The target is a response regulator from Cyanobacteriota, possibly a single domain of it: MVQKILFIEDDDFNREVITEYLQLQGYDVCALPHGLTIKRDLADFQPDLILLDLKLPEVDGFTLIEKLKKSQWATIPIVILSAYSFPADKKRALRLGASRYLVKPALLREIEQAIEEEITN

The starting design is a 70-residue minibinder: QSKEAVFERFEELYRESGFSEEEVERRMNRLFRLFEKKVEELGKELRAQGITLDPEELMEAAYKKTLRGR

A model of the two together, with the target as the first chain:
């Protein structure tokens, strides 16, 4: 069974690089530049994990974590990949229910390893 | 991990995955174009703030926004 990753990242280069890497590692990746339709995307794709950039256009990434963890999709692990490096941002994301917080830049290997660990938890 | 190492890694991964030379070229060109667009956009943003980086510094800054912290 192929593990499924919903990846939300607004930067075209970042989104393509990480998506291509994960696909080559054997994941099925649905990559989106925004979180505006996330409930529909979750219902359609049914991911095993959400990889989420906190800095998104039009949507506060922290609010999105909270919304998801109060929803029917609350059991899906959320791994954060974010340029926000302040300890308060990490603490807030984890308190809202994120499973892991990775600060950019992260090695592609480190991103994949975090995904594997959280899916097989 | 340098920018060059990332692109070389992808070229290797594409070939190891069994893509034709034509498909590898198309995929690598897409990655290069997306990176060049990112470099151009960052350069415009910095110039609007009165900051000018030489081309190599600009490319490194654009790369770090992808895979390294601030």
């Amino acid at each position: 069974m192929v593990q499924k990753i919903l990846f939300i990242e607004d930067d075209d280069f970042n989104r393509e690089v990480i998506t291509e890497y994960l696909q080559l590692q054997g994941y099925d990746v649905c990559a989106l530049p925004h979180g505006l339709t996330i409930k529909r995307d979750l219902a359609d794709f049914q991911p095993d994990l959400i990889l989420l950039d906190l800095k998104l256009p039009e949507v506060d990434g922290f609010t999105l974590i909270e919304k998801l963890k109060k929803s029917q999709w609350a059991t899906i692990p959320i791994v954060i990949l974010s340029a926000y490096s302040f300890p308060a941002d990490k603490k807030r994301a984890l308190r809202l229910g994120a499973s892991r917080y990775l600060v950019k830049p992260a090695l592609l290997r480190e991103i994949e390893q975090a995904i594997e660990e959280e899916i097989t938890n | 991990q340098s920018k060059e190492a990332v692109f070389e890694r992808f070229e290797e991964l594409y070939r190891e995955s069994g893509f034709s030379e034509e498909e590898v070229e198309r995929r690598m060109n897409r990655l290069f174009r997306l990176f060049e667009k990112k470099v151009e956009e960052l350069g415009k943003e910095l110039r609007a703030q009165g900051i000018t980086l030489d081309p190599e510094e600009l490319m490194e800054a654009a790369y770090k926004k992808t895979l390294r912290g601030r």

The site centers on the target helix bearing F13, V17, Y21 and L24, flanked by the acidic D11, D12, E16 and E20 and a loop containing P105 and L107. Binder helices 1 and 2 supply most of the starting contacts. All structures and outcomes are computed, and none is measured in the laboratory. Each variant is compared with the template, the best design up to that point.

Relative to the starting template, R70S leaves the predicted association essentially unchanged. The binder's terminal arginine only grazes target A83, and serine finds no lasting partner, so little appears to rest on this side chain. The mutation is not kept.

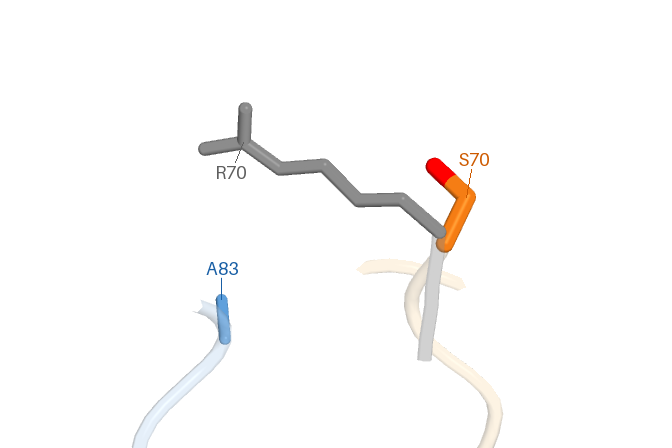
R70S near target A83, with the old side chain in gray, the new one in orange and the target residue in blue. In every panel, a dashed line is a polar contact in that particular model; the description keeps to bonds found in a majority of the models.

The L34I/T66Y/G69T variant is predicted to be a much weaker binder and is discarded. In the template, binder L34 rests against target F13 and E16, T66 hydrogen-bonds to target N14, and G69 brushes target K104. The variant cannot be placed reliably, and this comparison does not separate the three mutations.

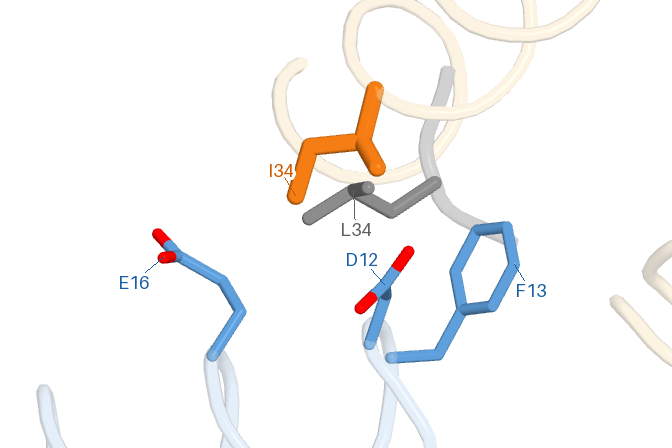
L34I beside target D12, F13 and E16.

For R30K, the computed effect on binding is neutral. Lysine in binder helix 2 reproduces the arginine's packing and salt bridge with target E16, suggesting that either long cationic side chain suits this acidic edge. The template retains R30.

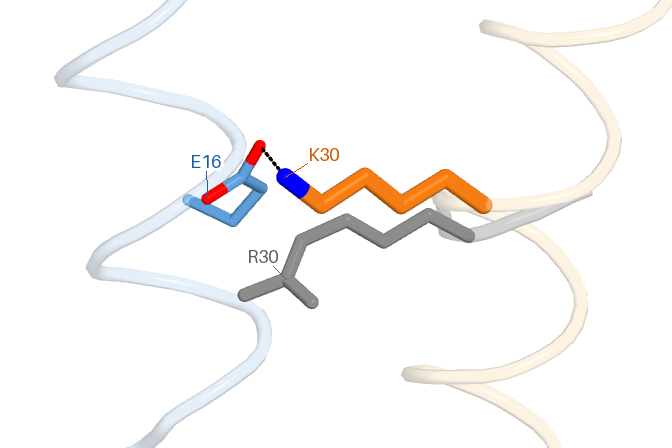
R30K beside target E16.

F35Q greatly weakens the predicted association and is dropped. Binder F35, in helix 2, lies against target F13, whereas the glutamine variant has no well-defined binding mode. A polar amide is probably a poor replacement for a ring that helps bury the target's phenylalanine.

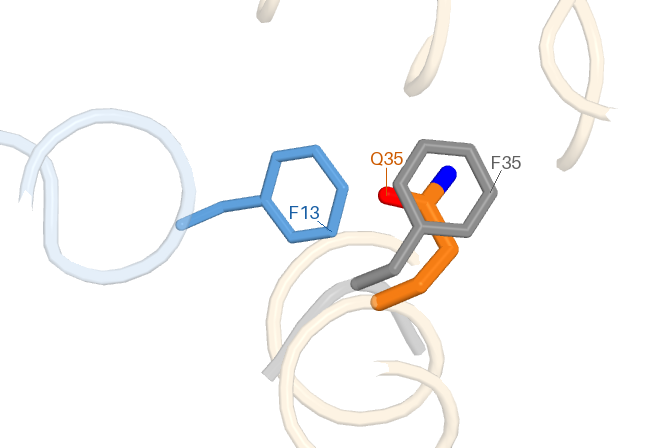
F35Q beside target F13.

The T66D variant is a stronger predicted binder and becomes the template. In the binder's C-terminal loop, threonine's hydrogen bond to target N14 gives way to a glancing contact between aspartate and target A83, while binder L67 leaves target P105. These contacts do not explain the gain.

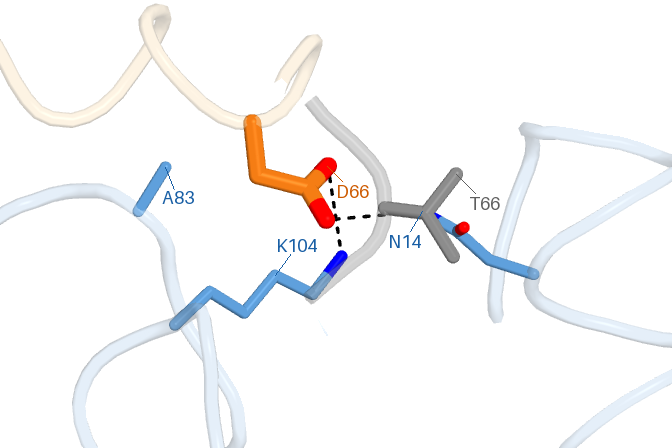
T66D near target N14, A83 and K104, with the old binder superimposed on the new pose.

For D66Y, the binding prediction is strongly unfavorable, so D66 stays. The aspartate only skims target A83, yet with tyrosine the complex cannot be modelled with confidence. Both variants carrying Y66 fare badly, which suggests that a bulky ring is hard to accommodate here.

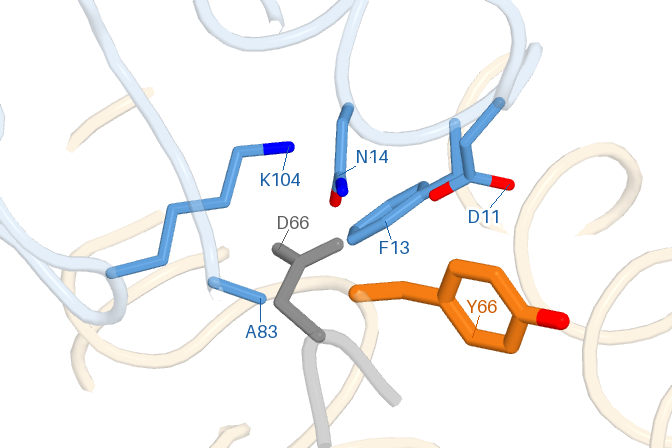
D66Y near target D11, F13, N14, A83 and K104, with the variant superimposed on the earlier pose.

Relative to the template, F10M greatly strengthens the predicted association and is carried forward. Methionine in binder helix 1 meets the same target residues as phenylalanine: V17, E20, Y21 and L108. Binder L31 gains contact with target V17, while binder K38 no longer leans on target F13. A flexible, unbranched hydrophobic chain may fit this patch better than a rigid ring.

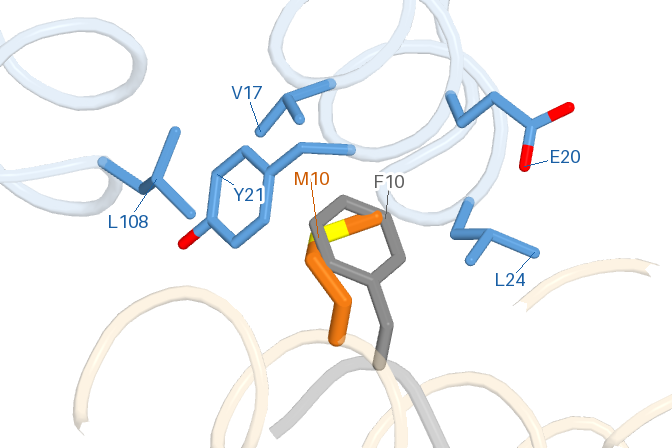
F10M among target V17, E20, Y21, L24 and L108.

The R68F variant is predicted to bind about as well as the template and is not retained. Arginine in the binder's terminal loop makes only marginal contact with target D10 and K55, and phenylalanine has no consistent partner. Neither seems to contribute much in this setting.

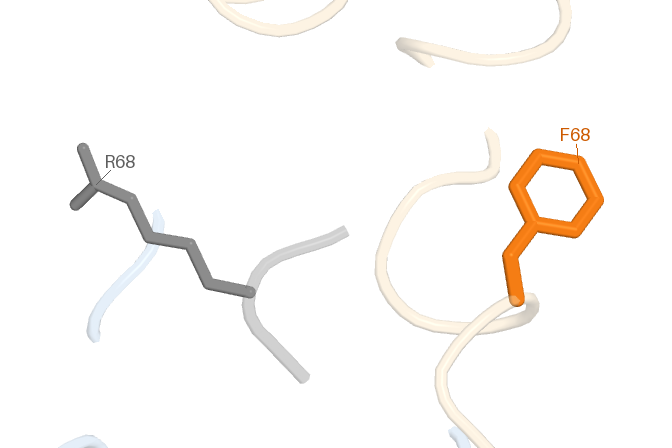
R68F, with the old binder superimposed on the new pose and no target residue close enough to draw.

For M10D, the computed effect on binding is highly unfavorable, and M10 remains. Methionine sits among target V17, E20, Y21 and L108, but the aspartate variant yields no dependable complex. A short carboxylate would likely give up hydrophobic packing while bringing negative charge close to target E20.

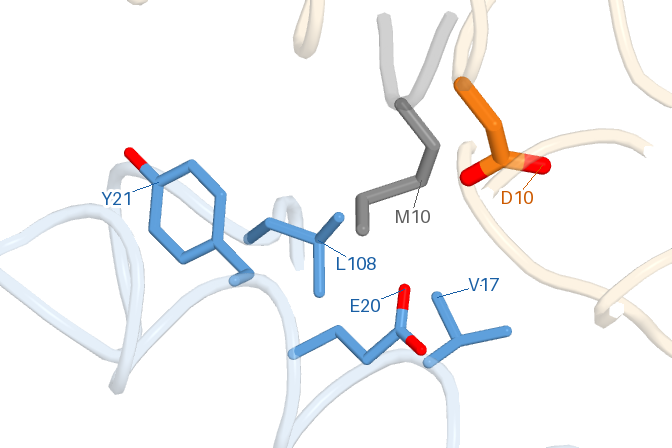
M10D among target V17, E20, Y21 and L108.

F7I/Y14R/Y63I sharply weakens the predicted association and is set aside. In the template, binder F7 contacts target F13, Y14 hydrogen-bonds to target E20 and lies against both it and L24, and Y63 in binder helix 3 meets target P105. The variant's placement is uncertain. Losing aromatic surface may matter, but no single mutation can be blamed.

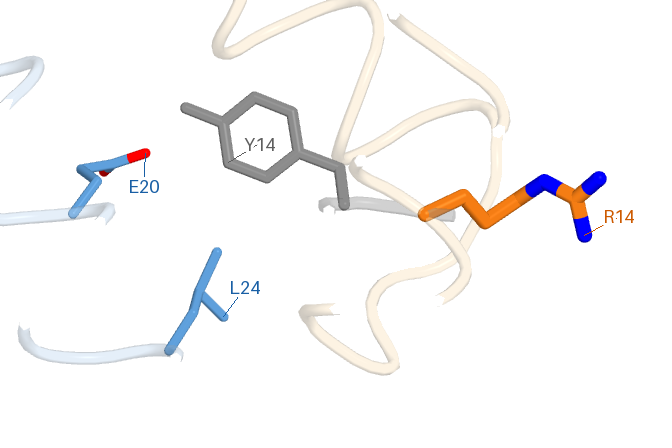
Y14R beside target E20 and L24, with the variant superimposed on the earlier pose.

The Y63W/D66T/R68F variant is a much stronger predicted binder and becomes the template. The binder shifts on the target, and W63 lies against target F13, whereas tyrosine met target P105. Restoring T66 removes a negative charge near target D10, and the threonine contacts target F13 and forms a backbone hydrogen bond with target K104. In place of the peripheral arginine, F68 nestles among target F13, N14, V17, I18, A106 and L108. New hydrogen bonds involving the backbone link binder Q1, K64 and L67 to target A106, K104 and N14, respectively.

Because R68F alone is neutral and T66 is less favored than aspartate in the earlier background, the mutations plausibly cooperate to seat the loop. The separate contribution of Y63W is unknown.

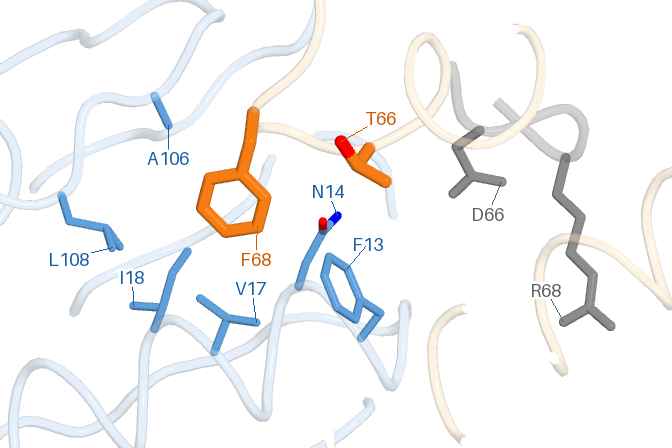
R68F and D66T with target F13, N14, V17, I18, A106 and L108, the old binder being superimposed on the new pose.

For L67P, the binding prediction is strongly unfavorable, and leucine is kept. Proline in the binder loop preserves packing with target N14 and L81 and the main-chain hydrogen bond with target A106, and also reaches target I18 and K104. However, the backbone hydrogen bond to target N14 disappears, binder F68 loses target F13 and N14, and binder Q1 loses its bond to target A106. Proline's missing amide hydrogen and constrained backbone probably unsettle the loop.

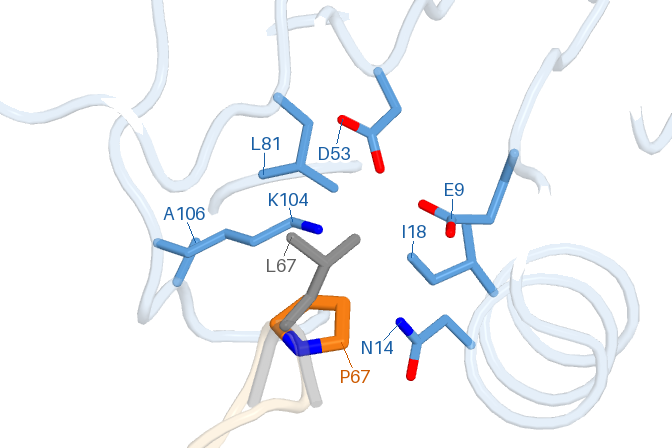
L67P among target E9, N14, I18, D53, L81, K104 and A106.

Relative to the template, L34V/F35H/T66Q greatly weakens the modelled association and is rejected. The shorter V34 keeps target D12 and F13 but loses E16, and the more polar H35 still meets target F13. Q66 adds contact with target D11 and makes its backbone hydrogen bond to target N14 instead of K104. Binder Q1 and K64 also lose their hydrogen bonds to the target. Thinner helix packing and a rearranged loop could both contribute.

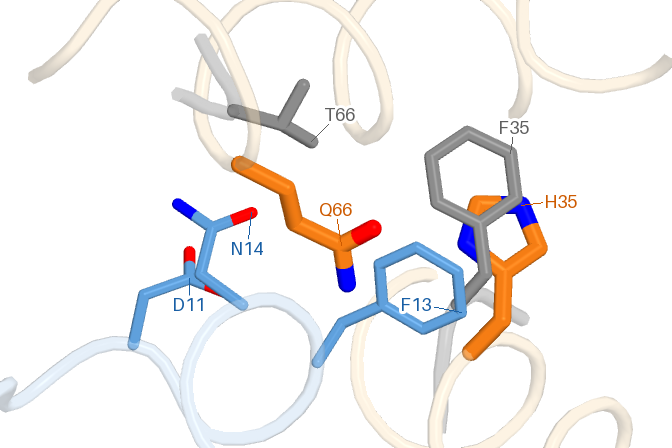
T66Q and F35H near target D11, F13 and N14.

The F7L variant is a roughly equivalent predicted binder, and the template keeps F7. Leucine in binder helix 1 maintains the contact with target F13, although binder F68 slips away from target L108. An aliphatic side chain of this size appears sufficient at position 7.

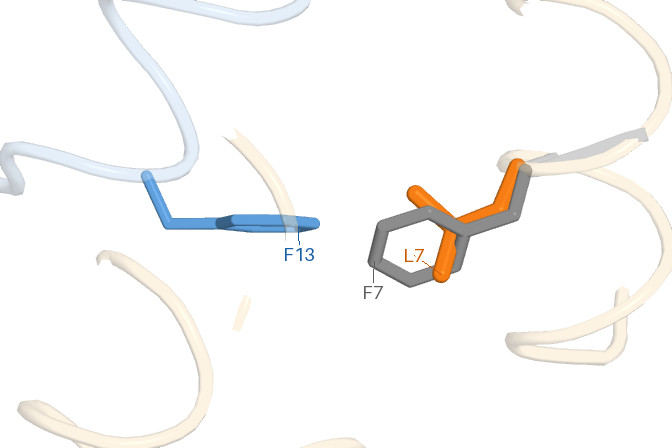
F7L beside target F13.

For L67Y, the computed effect on binding is unfavorable, so L67 stays. Tyrosine retains leucine's backbone hydrogen bonds and packing, adds hydrogen bonds to target E9 and D53, and touches target K104, while binder F68 loses target N14. The cost of shielding those carboxylates from water, or of fitting a larger ring, may outweigh the added bonds.

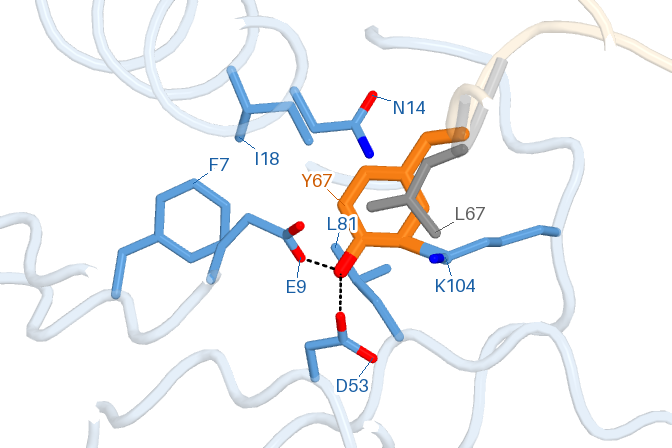
L67Y among the target's F7, E9, N14, I18, D53, L81 and K104.

K65A does not appreciably alter the predicted association and is not adopted. Lysine at the end of binder helix 3 only brushes target K104, and alanine makes no persistent contact, consistent with a peripheral position.

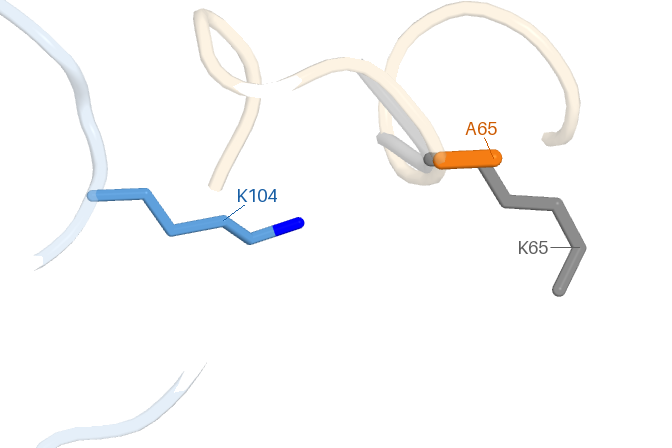
K65A near target K104.

The best design overall carries F10M/Y63W/R68F, with T66 restored, and is predicted to bind far more strongly than the start: QSKEAVFERMEELYRESGFSEEEVERRMNRLFRLFEKKVEELGKELRAQGITLDPEELMEAAWKKTLFGR

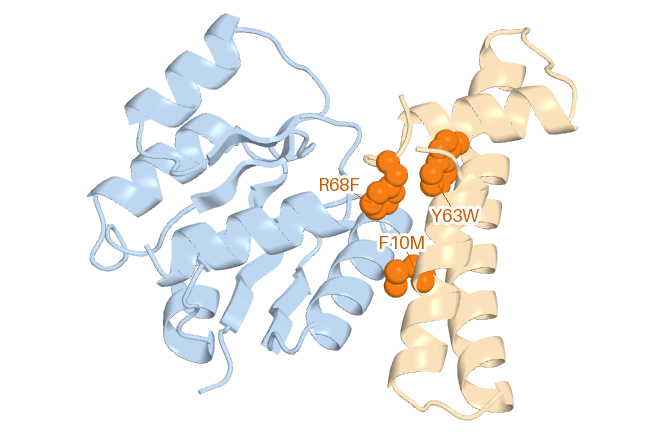
The final complex, with the target in pale blue, the binder in pale orange and side chains that differ from the start as orange spheres.

The predictions favor a binder that surrounds target F13 with largely hydrophobic side chains, here F7, L34, F35, W63 and F68, with leucine also tolerated at position 7. At binder position 10, facing target V17, E20 and Y21, they prefer methionine to phenylalanine. They favor W63, T66 and F68 as a set, with leucine at 67, so that the binder's C-terminal segment makes backbone hydrogen bonds to target N14, K104 and A106. Along the acidic edge, binder R27, R30, K37 and K38 pair with target E20, E16, D12 and D11, respectively, and binder Y14 hydrogen-bonds to target E20. Of these, only position 30 is varied alone, and it accepts lysine. Binder side chains 65 and 70 appear to matter little. The predictions disfavor aspartate at 10, glutamine at 35, tyrosine at 66, and proline or tyrosine at 67, even where the replacement adds contacts.